# Reshaping a nanobody against Cop9 complex subunit 7a

A phenylalanine on a target helix sits where the nanobody's CDR1 and CDR2 meet, among nonpolar side chains and near a loop with accessible backbone. The target is Cop9 complex subunit 7a from Corchorus olitorius, possibly a single domain of it. Every structure and effect here is computed, and none is measured.

Target: MDIEQKQAEWIDHFTKQASAQKGSALAPVIVEATSHPSLFAFSEILAVPAVAELEGTENSMYLEVLRLFAHGTWSDYKSKSDYQ

Starting nanobody: QVQLVESGGGLVQPGGSLRLSCAASGSTFRPLAMGWYRQAPGKQRELVAHIRGNGAIRYADSVKGRFTISRDNAKNTVYLQMNSLKPEDTAVYYCNEVTVGRLGGSPTNYRFYLSWGQGTQVTVSS

Numbering is sequential along each chain. The template is the best design so far, initially the starting nanobody.

## Round 1

I57V shortens a CDR2 residue with no steady target contact. Predicted binding is about the same, and the template stays. V57 also sits idle, which probably explains the tolerance. In a shifted pose, binder N54 gains target P37 while binder Y37 loses target L68.

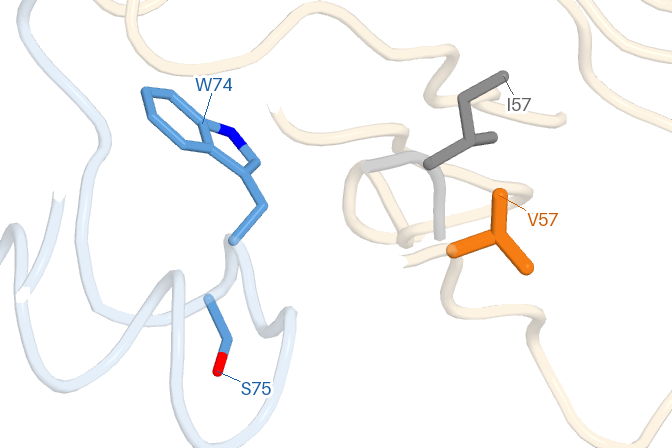
I57V near target W74 and S75, with the old side chain gray, the new one orange and target residues blue. These views use one predicted model apiece and draw its polar contacts as dashes; a bond that most other predictions lack is treated as absent in the text.

## Round 2

H50V and G55R alter CDR2, where H50 rests on target L68 and G55 has no lasting contact. The pair is expected to reduce affinity and is dropped. No reliable pose emerges, leaving the responsible replacement unclear.

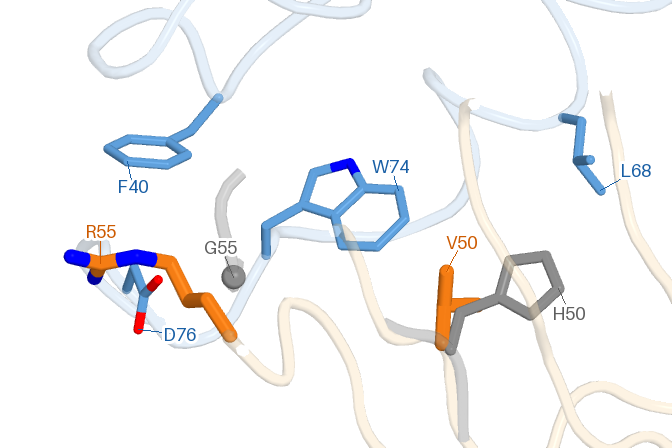
H50V and G55R overlaid on the template's pose, near target F40, L68, W74 and D76.

## Round 3

N96G and Y110S shrink CDR3 residues. N96 grazes target L68, while Y110 covers target A27, P28 and V31 and hydrogen-bonds through its backbone to target Y62. Expected affinity holds level, so the template stands. S110 keeps only the backbone bond. A shift brings binder L32 onto target S35 and binder N54 onto target P37, perhaps compensating.

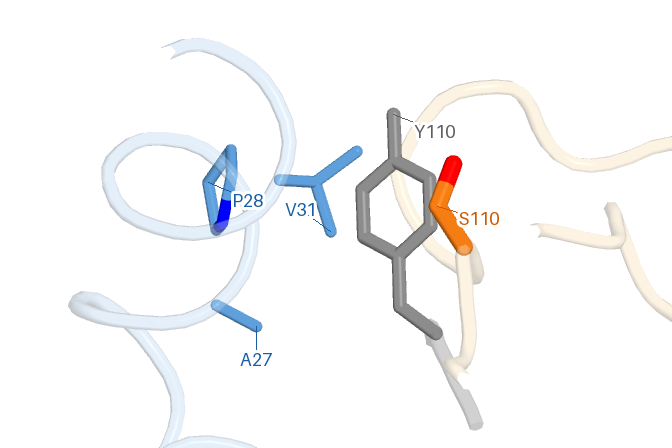
Y110S beside target A27, P28 and V31.

## Round 4

Y110M and F112Y replace CDR3 aromatics that lie on target A27, P28 and V31, and on target I30, V31, Y62 and V65, respectively. Predicted binding hardly moves, and neither is kept. In a shifted pose, M110 retains target V31 and the Y62 bond. Y112 trades target I30 for M61 and hydrogen-bonds to target T34, so gains may balance losses.

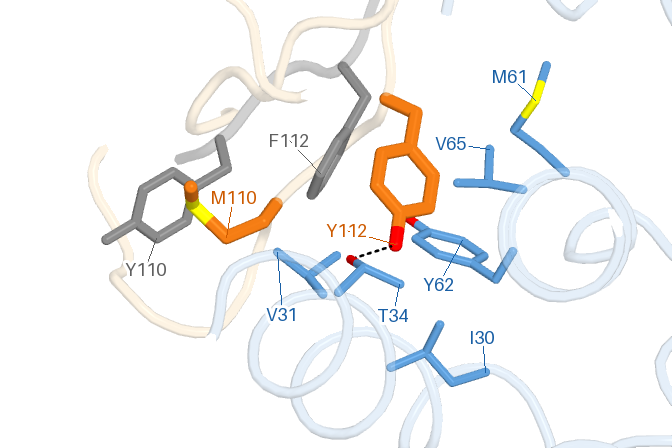
F112Y and Y110M near target V31, T34, M61 and Y62, with the template overlaid on the new pose.

## Round 5

A56G removes a CDR2 methyl touching target F40, and T108N changes a CDR3 residue with no stable partner. Affinity is expected to stay similar, leaving the template in place. G56 loses its contact while N108 reaches target A25 and P28, possibly an even trade.

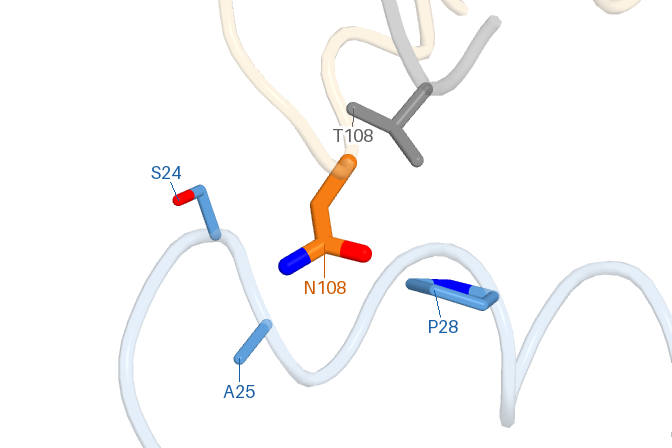
T108N near target S24, A25 and P28, with the template overlaid on the new pose.

## Round 6

N54A removes a CDR2 amide that hydrogen-bonds to the backbone of target H36. Predicted binding is essentially unchanged, and the template stays. A54 meets target P37 in a shifted pose, with binder R58 gaining target F69 and binder F112 gaining target M61. The original bond appears dispensable.

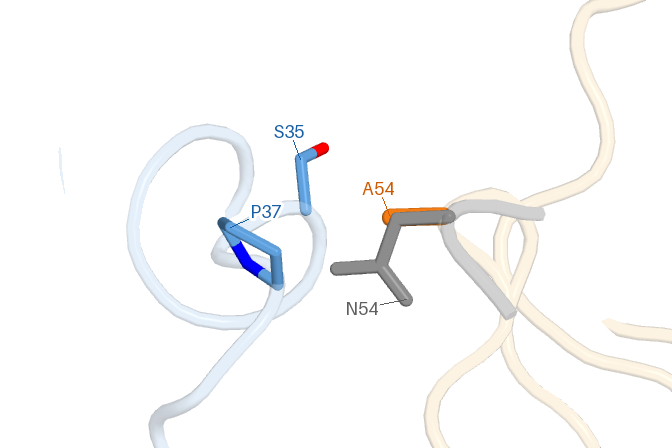
N54A near target S35 and P37, with the template overlaid on the new pose.

## Round 7

R52K replaces the CDR2 arginine that bonds to the backbone of target T34, H36 and L39 and leans on target F42 and F69. It is predicted to diminish binding and is discarded. The variant cannot be placed reliably. Charge alone seems insufficient, since lysine lacks arginine's flat, branched group of hydrogen-bond donors.

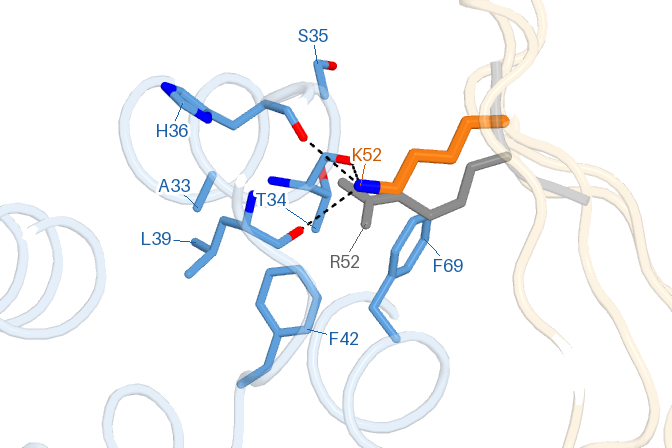
R52K among target T34, H36, L39, F42 and F69.

## Round 8

R52I and N54M put nonpolar side chains where CDR2 bonds to the target backbone around H36. Together they are expected to reduce affinity, so the template stands. There is no dependable pose, but neither new side chain can donate hydrogen bonds, a plausible cause.

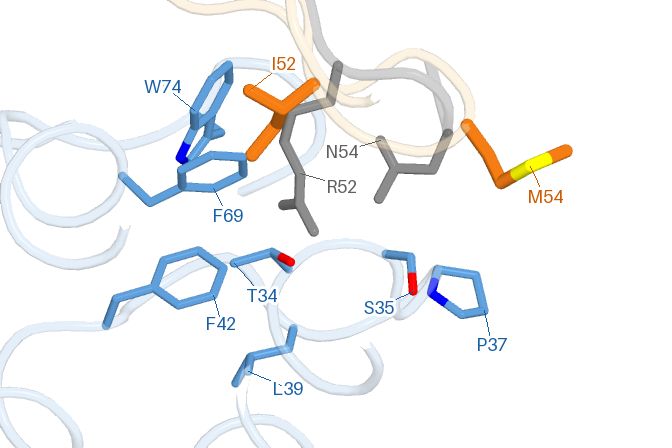
R52I and N54M overlaid on the template's pose, near target T34, P37, L39 and F69.

## Round 9

R52W replaces the backbone-binding arginine, and F112G removes the ring lying on target I30, V31, Y62 and V65. The pair is predicted to diminish binding sharply and is rejected. The pose is uncertain, and lost hydrogen bonds and lost nonpolar packing could both contribute.

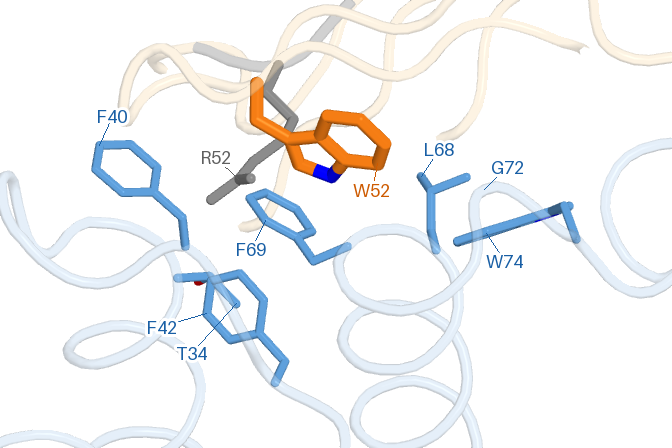
R52W near target T34, F40, F42 and F69.

## Round 10

L114I moves the branch point of a CDR3 side chain that only brushes target M61 and V65. This is expected to enhance affinity, and the variant becomes the template. I114 settles against target M61, E64, V65 and L68, while binder N54 gains a bond to the backbone of target S35. Isoleucine's shape apparently fits this helix face better.

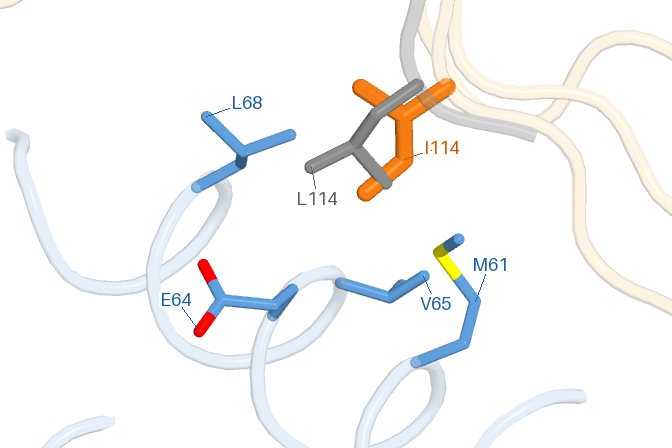
L114I against target M61, E64, V65 and L68.

## Round 11

R58P replaces a CDR2 residue now bonded to the backbone of target F40 and F69, and I114T alters the contact with the target's M61–L68 stretch. The combination is predicted to diminish binding and is dropped. P58 loses contact, and the smaller, polar T114 only skims the helix. As the pose shifts, binder R52 swaps its bonds to target T34, H36 and L39 for F69, which may add to the cost.

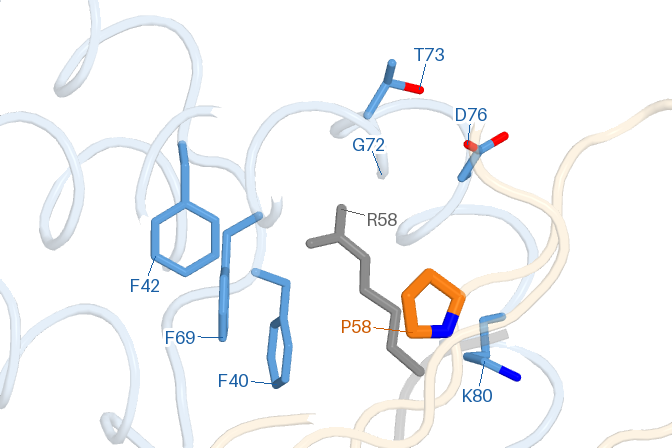
R58P near target F40, F69, D76 and K80.

## Round 12

T108S changes a residue without steady contacts, while I114L restores leucine where isoleucine covers target M61, E64, V65 and L68. The pair is expected to reduce affinity, so the template stays. S108 grazes target A27 and P28, and L114 meets target W74 instead of the helix. Given round 10, the reversal is the likelier cause.

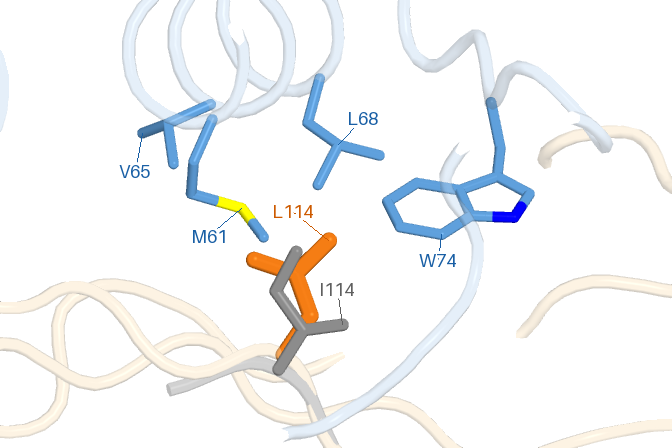
I114L near target M61, V65, L68 and W74, with the template overlaid on the new pose.

## Round 13

R30H changes a CDR1 residue brushing target V31 and S35. R52K replaces the arginine bonded to the backbone of target A33, T34, H36 and L39. They are predicted to diminish binding and are not kept. H30 has no lasting contact, and K52 loses the A33 bond while keeping the others. Round 7 suggests that lysine bears some of the cost.

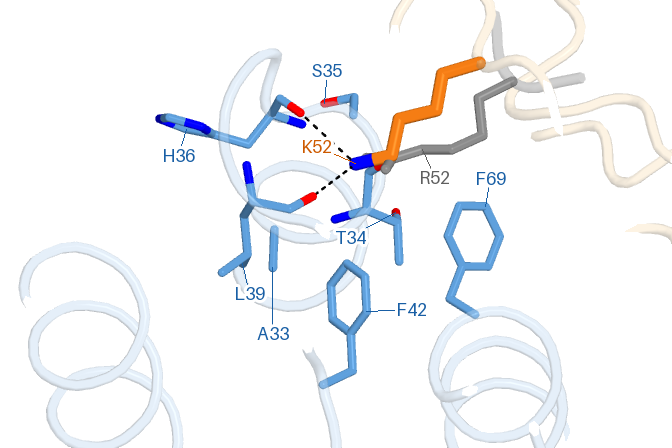
R52K beside target A33, T34, H36, L39 and F69.

## Round 14

R52T shortens the side chain spanning that same target backbone and target F69. It is expected to reduce affinity greatly, and R52 stays. No trustworthy pose results. Threonine probably lacks the reach to bridge these surfaces.

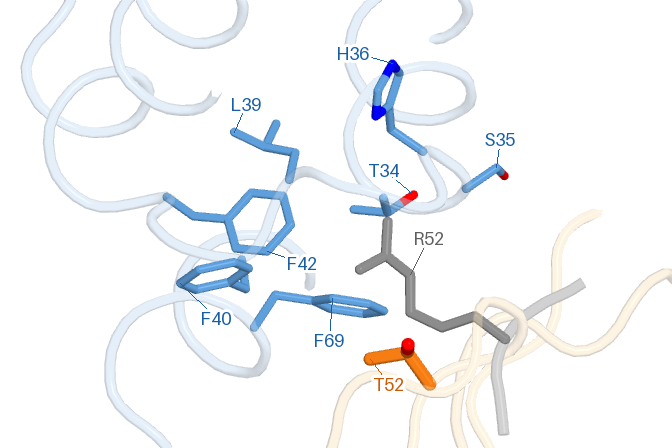
R52T near target T34, H36, L39 and F69.

## Round 15

A33G removes a binder CDR1 methyl resting on target F69, and Y110I replaces the ring over target A27, P28 and V31. Predicted to boost binding, both enter the template. I110 keeps the ring's partners. G33 only grazes target F69, but binder V98 now reaches it, and binder N96 settles on target L68. The smaller residues may allow closer seating, though their contributions cannot be separated.

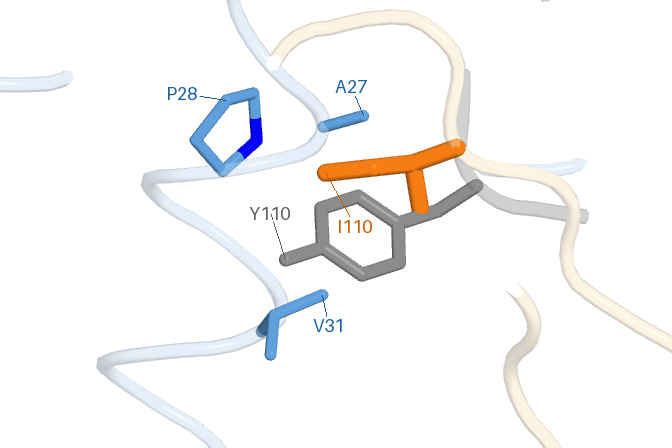
Y110I against target A27, P28 and V31.

## Round 16

N96V and I114L change CDR3 residues that share target L68, with I114 also covering target M61, E64 and V65. They are expected to reduce affinity severely and are rejected. Neither new residue holds a contact. Binder Y37 and W116 also lose target L68, and binder L47 loses target H71. This flank seems to loosen, despite new contacts from binder I110 and F112.

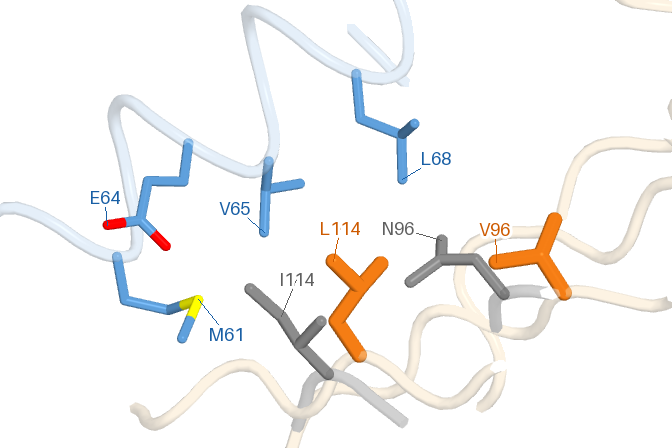
I114L and N96V near target M61, E64, V65 and L68.

## Round 17

P31V replaces a CDR1 residue without steady contacts, and N54F replaces the amide bonded to the backbone of target S35. The pair is predicted to boost binding and is carried forward. F54 lies across target S35, H36 and P37, and binder R52 gains a backbone bond to target A33. Binder V31 stays unengaged, so the ring is the likelier contributor, though it is not tested alone.

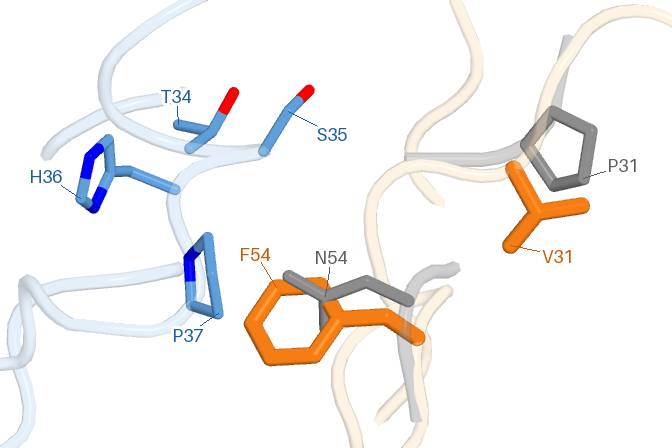
N54F and P31V near target T34, S35, H36 and P37.

## Round 18

R52W replaces the arginine between the target backbone and target F42 and F69. F112L replaces the ring on target A27, I30, V31, Y62 and V65. They are expected to reduce affinity steeply, and the template stands. The pose is unresolved, but tryptophan probably cannot reproduce arginine's bonds. The share due to F112L is unknown.

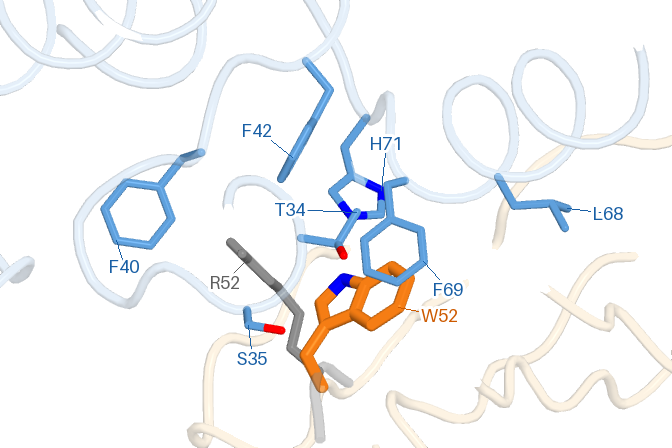
R52W overlaid on the template's pose, near target T34, F42 and F69.

## Round 19

V98W enlarges a CDR3 residue nestled against target V65 and F69. It is predicted to diminish binding strongly and is discarded. No credible pose remains, and the indole is probably too bulky for this space.

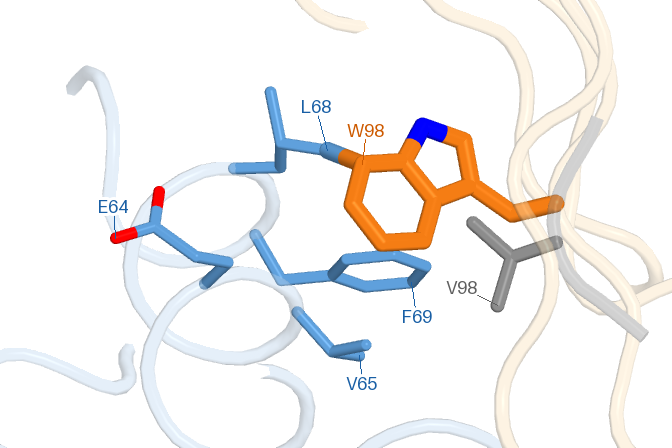
V98W beside target E64, V65, L68 and F69.

## What the target asks of a binder

The best design comes from round 17 and carries P31V, A33G, N54F, Y110I and L114I. Its predicted binding is far better than the starting nanobody's, with moderate confidence in the modelled interface.

Final nanobody: QVQLVESGGGLVQPGGSLRLSCAASGSTFRVLGMGWYRQAPGKQRELVAHIRGFGAIRYADSVKGRFTISRDNAKNTVYLQMNSLKPEDTAVYYCNEVTVGRLGGSPTNIRFYISWGQGTQVTVSS

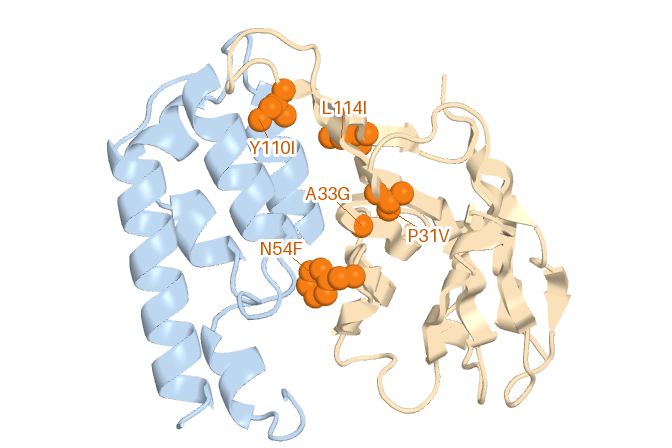
The final complex, with the target pale blue, the binder pale orange and side chains that differ from the start as orange spheres.

The predictions favor arginine at binder position 52, where it bonds to the backbone of target A33, T34, H36 and L39 and lies against target F42 and F69. Along the target's M61–F69 helix, they favor isoleucine at binder 114 and a compact valine at 98, with binder Y37, N96 and W116 gathered around target L68.

An aromatic at binder 112 bridges target V31 and Y62, and tyrosine is tolerated there in a paired replacement. Binder 110 is more permissive. G33 with I110, and V31 with F54, are favored as binder pairs, the latter laying a ring over target S35–P37.

The predictions argue against replacing binder R52, even with lysine, against tryptophan at 98, and against returning to leucine at 114. The pairs H50V with G55R and R58P with I114T are also disfavored, though no single replacement in them can be blamed.